The target is a histidine kinase from Pseudomonas.

Target sequence: MEGEYPTLLDVFLTDSENRISRLRQLMGASVFDLQELSMLAHSFKGSSSNMGALRLADLCRELEERSRRADSSGLGELLAALDLEYSTVRRLFDAERQFFTAHP

Starting nanobody binder, numbered sequentially along the chain: QVQLVESGGGMVQPGGSLRLSCAASGFLSSIIFISWVRRAPGKGPEWVSTIILGSGNTNYADSVKGRFTISRDNAKNTLYLQMNSLKPEDTALYYCAALDWDEEERHWGQGTQVTVSS

Structure prediction before any mutation:
């Protein structure tokens, strides 16, 4: 039976990559789908918070709030901050996952 | 500097119980996970349990589910591992480890020995 901790991290990272890819698509569109942005930010906030990535969750909360009130100002800068924070989370969780998969 | 000190290890017969402690000190504001990890003789590190400090969520390895419980005392910055129904295969050096977001590194204690034998 494999360890659950590396799997937990892998699932979070895989799901997060998908969400960020979708966020970039939505924010690159000529017309913003603010309802989908809000829903995606909400779910990413939840998973980030559950994993203790609290800065990431806070950025997702801000994105969710702006999307819900149809405020598109500063969304590009917010996505850039989210990307930067996610890259830090990814480095940290990837290293943690790799450490524990070396000795099953 | 984050410092972790484990205690509570010892010898116990199969079926017995022990409670390990992990006392944490230093700058703890950037710690996101605290984990119990064990190292049996001749083996690499094995993850046992993690508590996610922000959410309080806990996770356990399949081999210890239902027998081990991780908990914390926020007032004392202390993490516990309650180990029940101990088996000889639980014999190991038990470490606590803290994952530090700001330093992007893991801090380790010195470990506490648990020996389960007749």
């Amino acid at each position: 039976m494999e360890g659950e901790y590396p799997t937990l991290l892998d699932v979070f990272l895989t799901d997060s990559e998908n969400r960020i890819s979708r966020l970039r698509q939505l924010m690159g569109a000529s017309v913003f789908d603010l309802q989908e942005l809000s829903m995606l930010a909400h779910s990413f906030k939840g998973s980030s918070s559950n994993m203790g990535a609290l800065r990431l969750a806070d950025l997702c909360r801000e994105l969710e709030e702006r999307s819900r009130r149809a405020d598109s100002s500063g969304l590009g800068e917010l996505l850039a901050a989210l990307d930067l924070e996610y890259s830090t989370v990814r480095r940290l969780f990837d290293a943690e996952r790799q450490f524990f998969t070396a000795h099953p | 500097q984050v410092q972790l000190v484990e205690s509570g290890g010892g010898m116990v017969q199969p079926g017995g119980s022990l409670r390990l402690s992990c006392a944490a000190s230093g700058f703890l504001s950037s710690i996101i996970f605290i984990s119990w990890v064990r190292r049996a003789p001749g083996k690499g590190p094995e993850w046992v349990s993690t508590i996610i400090l922000g959410s309080g969520n806990t996770n356990y390895a399949d081999s210890v589910k239902g027998r081990f419980t991780i908990s914390r005392d926020n007032a004392k910055n202390t993490l516990y591992l309650q180990m029940n129904s101990l088996k000889p295969e639980d014999t190991a050096l038990y470490y606590c480890a803290a994952l530090d977001w700001d330093e992007e590194e893991r801090h380790w204690g010195q470990g506490t020995q648990v020996t389960v034998s007749s």

All structures and binding changes here are computed predictions, and none has been measured.

## Design 1: I52L

The binder's I52, in CDR2, rests against the target's M51. I52L: keep or toss, binding-wise?

Result: Toss; predicted binding worsens.

The variant cannot be placed reliably on the target. Leucine matches isoleucine in size but branches farther from the backbone, so shape may matter here. The starting design remains the reference, the best so far.

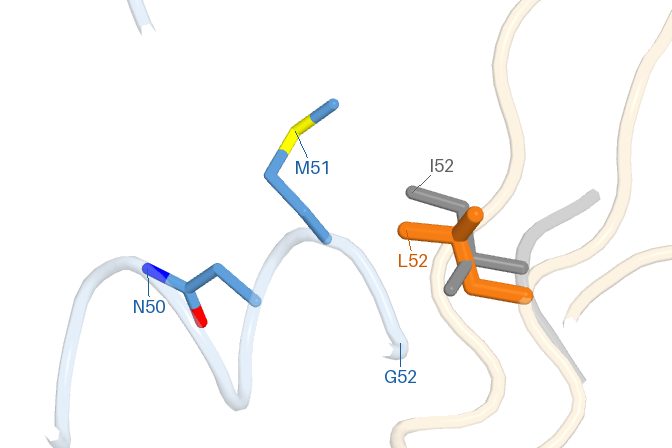
I52L beside target N50, M51 and G52, with the old side chain gray, the new one orange and target residues blue. Each close-up shows one of several predicted models, with close polar atoms joined by dashes; the description keeps to bonds found in a majority of the models.

## Design 2: F33S

F33, in CDR1, touches target Y5, L9, M51 and F93. If the binder carried F33S, would its binding get stronger?

Result: Yes, it is predicted to get much stronger.

S33 only grazes target Y5 and E96, and binder L99 loses target L92. However, binder W47 now reaches target P6, while binder N59 meets target E4 and hydrogen-bonds to the backbone of Y5. Removing the ring probably lets the binder settle against the target's N-terminal stretch. This becomes the reference.

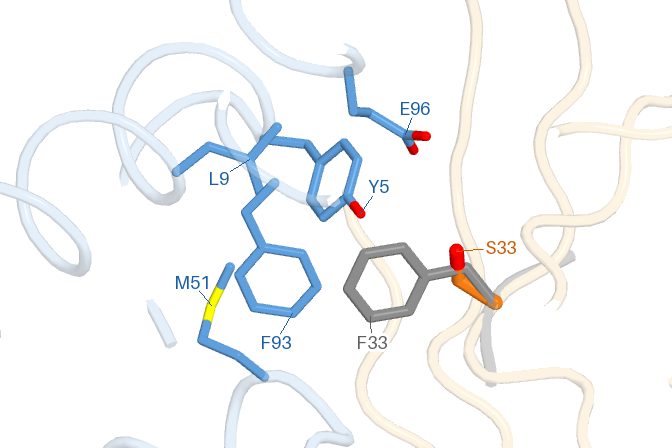
F33S with target Y5, L9, M51, F93 and E96.

## Design 3: W101Y and E104Q

In the reference's CDR3, W101 leans on target R55, while E104 touches target T88 and forms a salt bridge with R91. How would binding shift if the binder took on W101Y and E104Q?

Result: It is predicted to strengthen.

Y101 hydrogen-bonds to target E85 and lies against T88, V89 and L92. Binder Q104 and L99 also contact L92, though binder I32 loses target G52. The smaller ring may fit this helix better, but the two mutations' effects cannot be separated. Both carry forward.

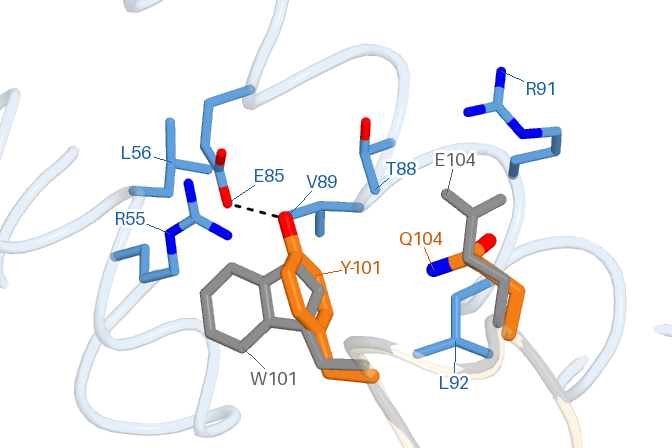
W101Y and E104Q near target R55, E85, T88, V89, R91 and L92.

## Design 4: S35R and I52M

S35, in CDR1, brushes target Y5, E96 and F100, and binder I52 sits against target Y5 and M51. Is the variant with S35R and I52M worth synthesizing for tighter binding?

Result: No, it is expected to bind far worse.

R35 gains a salt bridge with target E96, but M52 keeps only M51. Binder W47 loses target P6, and binder N59 loses both its packing on Y5 and its hydrogen bond to the G3 backbone. The longer side chains may push the target's N-terminal stretch away. The reference stands.

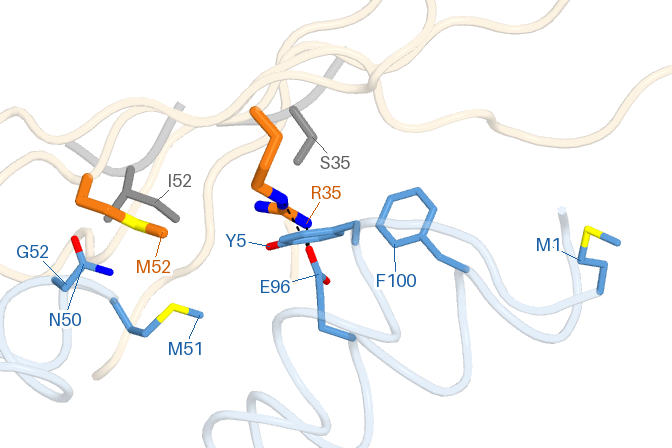
S35R and I52M among target Y5, M51, E96 and F100.

## Design 5: S55G and L99F

S55, in CDR2, hydrogen-bonds to the backbone of target N50, and L99, in CDR3, nestles against target L92, F93 and E96. Do S55G and L99F make this binder stickier?

Result: No, it is modelled as far less sticky.

No dependable binding arrangement emerges. Phenylalanine may crowd the helix, and glycine gives up a hydroxyl while loosening the loop, so either could be responsible. Neither is kept.

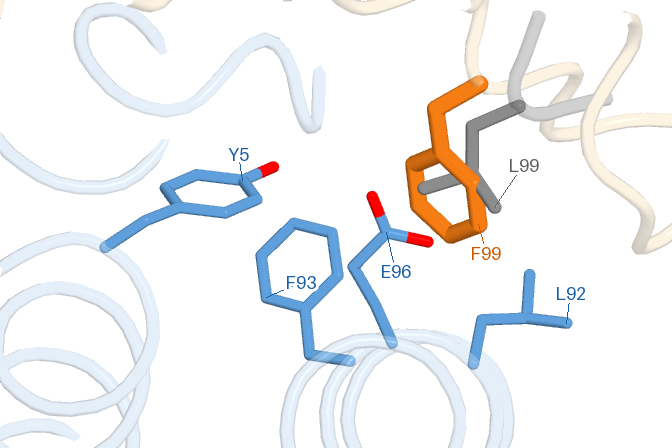
L99F with target Y5, L92, F93 and E96.

## Design 6: S33Y and Q104M

Binder S33 skims target Y5, and binder Q104 touches target L92. Briefly: S33Y plus Q104M, and binding?

Result: The pair sharply impairs predicted binding.

Y33 hydrogen-bonds to target E96, and M104 spreads over T88, R91 and L92, but binder N59 loses its hydrogen bond to the target's G3 backbone. Given design 2, a ring at position 33 is the likelier culprit. Both mutations are dropped.

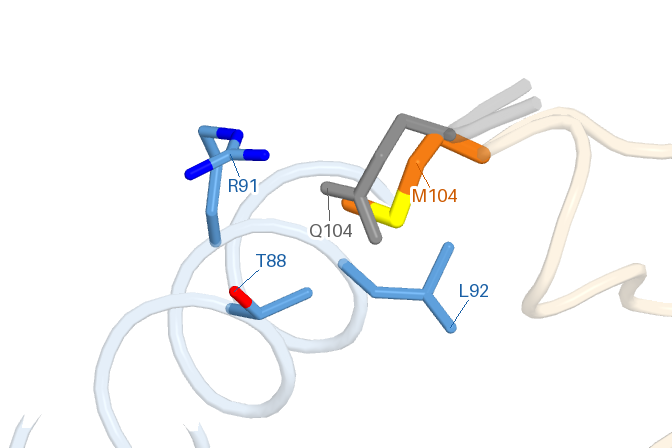
Q104M beside target T88, R91 and L92.

## Design 7: T58S and D102R

T58, in CDR2, has no lasting target contact, and D102, in CDR3, just reaches target R55. T58S with D102R: keep or toss?

Result: Toss; computed binding worsens greatly.

S58 grazes target M1, and R102 finds no stable partner. The contacts do not explain so large a drop, although swapping a negative charge for a positive one near target R55 could be unfavorable.

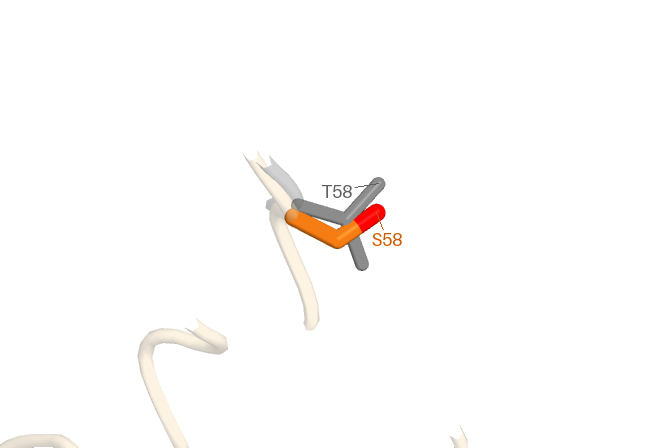
T58S, with no target residue close enough to draw.

## Design 8: I52E

Binder I52 lies against the target's Y5 ring and M51 side chain. If the binder carried I52E, would its binding get stronger?

Result: No, it is predicted to weaken severely instead.

The variant finds no convincing position on the target. Burying a charged carboxylate in this largely nonpolar patch would probably strip away its water with little in return. I52 stays.

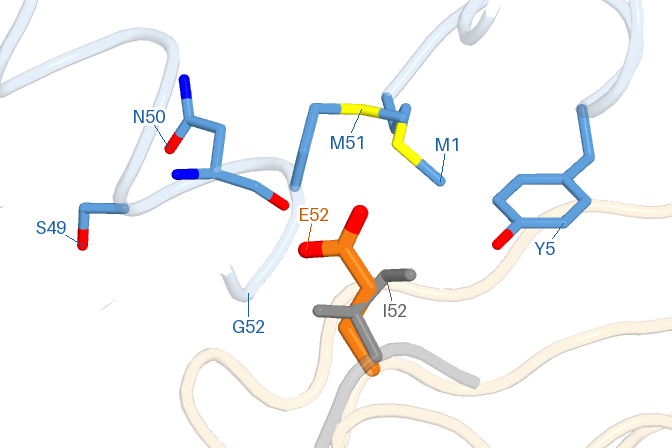
I52E, laid onto the reference's pose, near target Y5, N50 and M51.

## Design 9: Y101H and R106I

Binder Y101 hydrogen-bonds to target E85 and touches T88, V89 and L92. R106, also in CDR3, forms a salt bridge with target E96 and rests on F99. How would binding shift with Y101H and R106I?

Result: It is expected to strengthen.

H101 preserves the E85 hydrogen bond and contact with T88 and L92, while I106 lies against target A95 and E96. Binder S35 gains target F100, though binder S55 loses its hydrogen bond to N50. Compact side chains may suit this helix well enough to offset the lost salt bridge. The pair joins the reference.

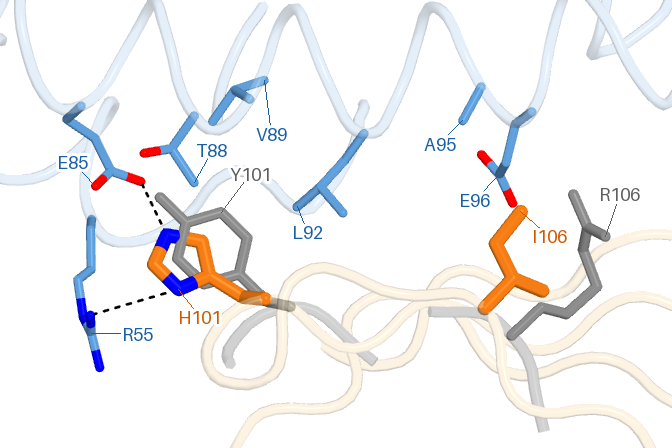
Y101H and R106I along target E85, T88, L92, A95 and E96.

## Design 10: G54L and I106L

G54, in CDR2, lightly touches the target's L54, and binder I106 sits on target A95 and E96. Is the variant with G54L and I106L worth making for a tighter grip?

Result: No, it is predicted to bind worse.

The binder's new L54 meets target S49, G52 and L54, but L106 only skims E96 and F99. Looser helix packing may be the cost, or CDR2 may need glycine's flexibility. The reference is unchanged.

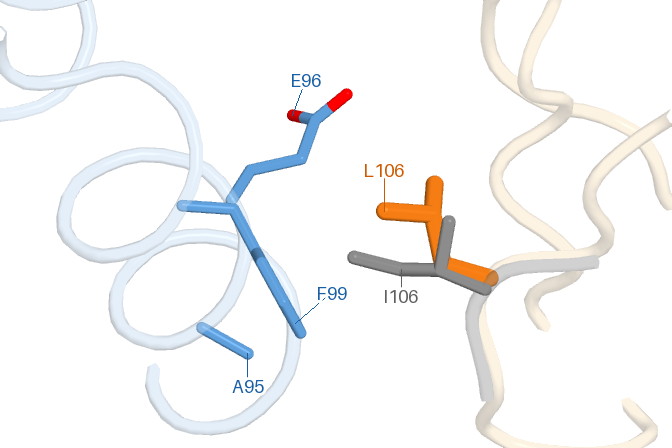
I106L beside target A95, E96 and F99.

## Design 11: S33F

Binder S33 makes only glancing contact with target Y5 and E96. Does S33F make this binder stickier?

Result: No, far less sticky in the prediction.

With phenylalanine back, the complex has no trustworthy arrangement. This mirrors design 2 and suggests that bulk here obstructs the fit even with a different CDR3. S33 stays.

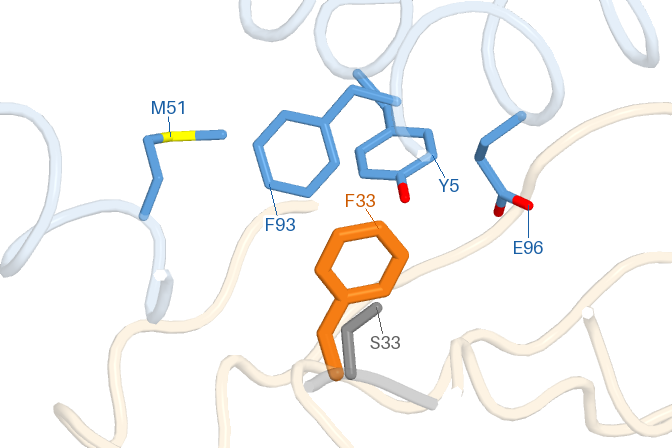
S33F with target Y5, M51, F93 and E96.

## Design 12: S33G and I52L

Binder S33 grazes target Y5 and E96, while binder I52 contacts Y5 and M51. Briefly: S33G plus I52L, and binding?

Result: They impair modelled binding.

G33 has no persistent contact, L52 still reaches Y5 and M51, and binder N57 loses its hydrogen bond to the target's N50 backbone. I52L is unfavorable alone in design 1, so it may account for this drop, leaving glycine's effect unknown. Neither carries forward.

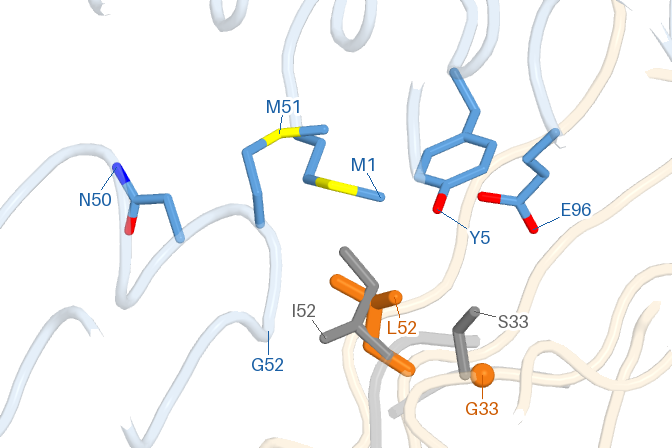
S33G and I52L near target Y5, N50, M51 and E96.

## Design 13: H101S and I106M

Binder H101 hydrogen-bonds to target E85 and touches T88 and L92, while binder I106 covers A95 and E96. H101S with I106M: keep or toss?

Result: Toss; binding is predicted to worsen.

S101 loses the hydrogen bond and merely brushes L92. M106 shifts to target F100, and binder L99 loses E96. Together these changes probably loosen CDR3's hold on the helix.

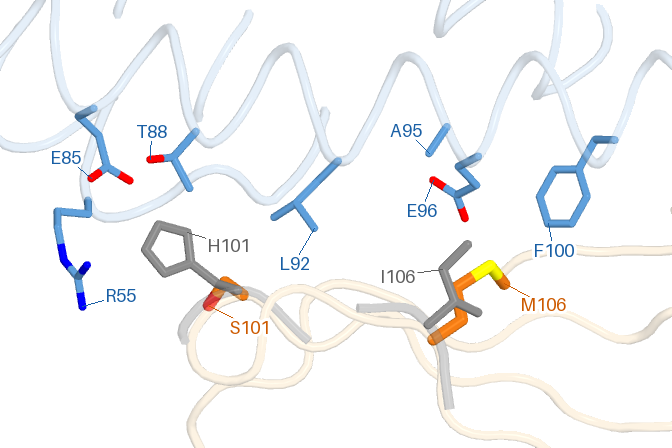
H101S and I106M with target E85, T88, L92, A95, E96 and F100.

## Design 14: I32T and T50S

I32, in CDR1, rests on target G52, and T50, in CDR2, on target Y5. If the binder carried I32T and T50S, would it bind more strongly?

Result: No, it is expected to bind much more weakly.

T32 hardly reaches G52, while S50 still meets Y5. Binder S35 loses target F100, and binder N59 loses target E4 and its hydrogen bond to the Y5 backbone. One or both of the trimmed side chains may help seat the wider interface. Both mutations are dropped.

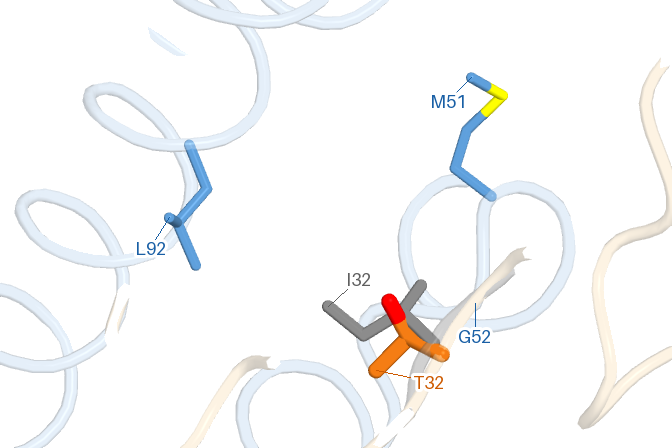
I32T near target M51, G52 and L92.

## Design 15: Q104V

Binder Q104 touches target T88 and hydrogen-bonds to R91 through both side chain and backbone. How would binding shift if the binder took on Q104V?

Result: Predicted binding stays about the same.

V104 lies against target R91 and L92 without those hydrogen bonds, so nonpolar packing seems to compensate. The reference keeps Q104.

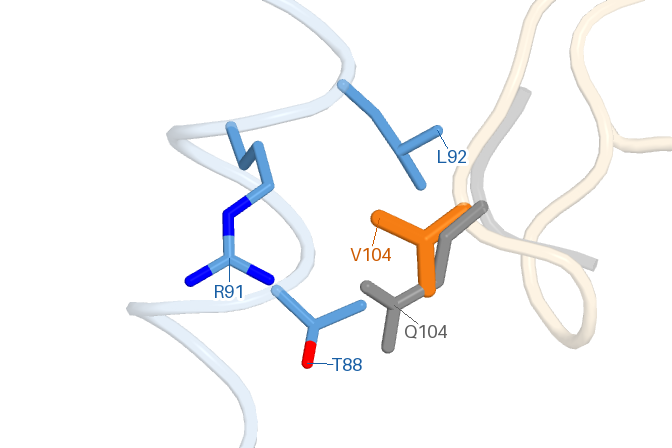
Q104V beside target T88, R91 and L92.

## Design 16: H101W

Binder H101 sits against target T88 and L92 and hydrogen-bonds to E85. Is the H101W variant worth synthesizing for tighter binding?

Result: No, its computed binding is far worse.

W101 spreads across target R55, E85, T88, V89 and L92 but lacks the hydrogen bond. Farther away, binder I106 loses its packing on target A95, as does binder D62 on target E4. The larger ring may nudge the whole binder out of place. H101 stays.

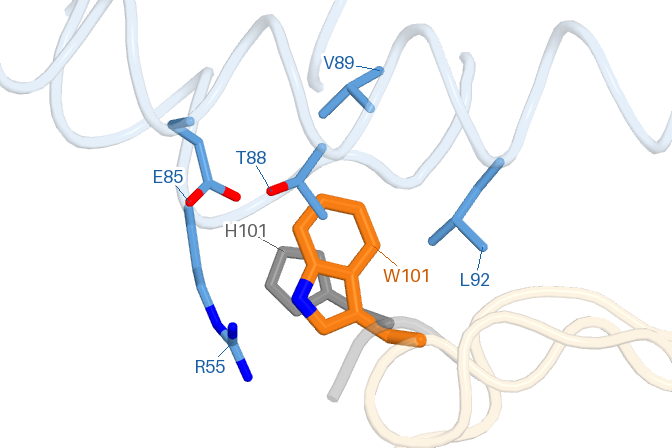
H101W among target R55, E85, T88, V89 and L92.

## What this target wants

The best design overall is design 9, which carries F33S, W101H, E104Q and R106I and is predicted to bind far better than the start.

Its sequence: QVQLVESGGGMVQPGGSLRLSCAASGFLSSIISISWVRRAPGKGPEWVSTIILGSGNTNYADSVKGRFTISRDNAKNTLYLQMNSLKPEDTALYYCAALDHDEQEIHWGQGTQVTVSS

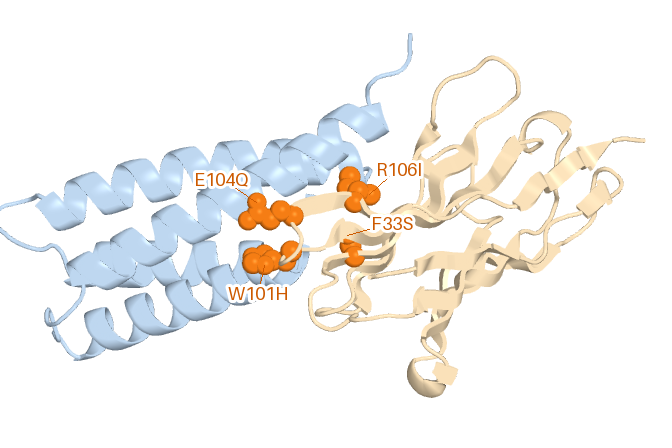
The final complex, with the target pale blue, the binder pale orange and side chains that differ from the start as orange spheres.

The predictions favor a binder seated closely against the target's N-terminal stretch, G3 to P6, through binder W47, T50, I52 and N59. Position 52 does best with isoleucine, which bridges target Y5 and M51; leucine fares worse and glutamate far worse. Nearby, binder N57 hydrogen-bonds to the backbone of target N50, and binder I32 meets target G52. A small serine at position 33 appears to make room for this fit, so aromatic rings are best avoided there.

Along the target helix from E85 to F100, the predictions favor leucine at binder position 99, a modest ring at 101 that hydrogen-bonds to E85, and isoleucine at 106, although 99 and 106 change only in paired mutations. Position 104 accepts glutamine or valine. Binder S35, V37, W47 and W108 cover the target's F99 and F100.

Above all, the predictions argue against adding bulk just to gain local contacts. F33 and W101 each touch more of the target than the smaller residues that replace them, yet both come with lost contacts elsewhere and much weaker predicted binding.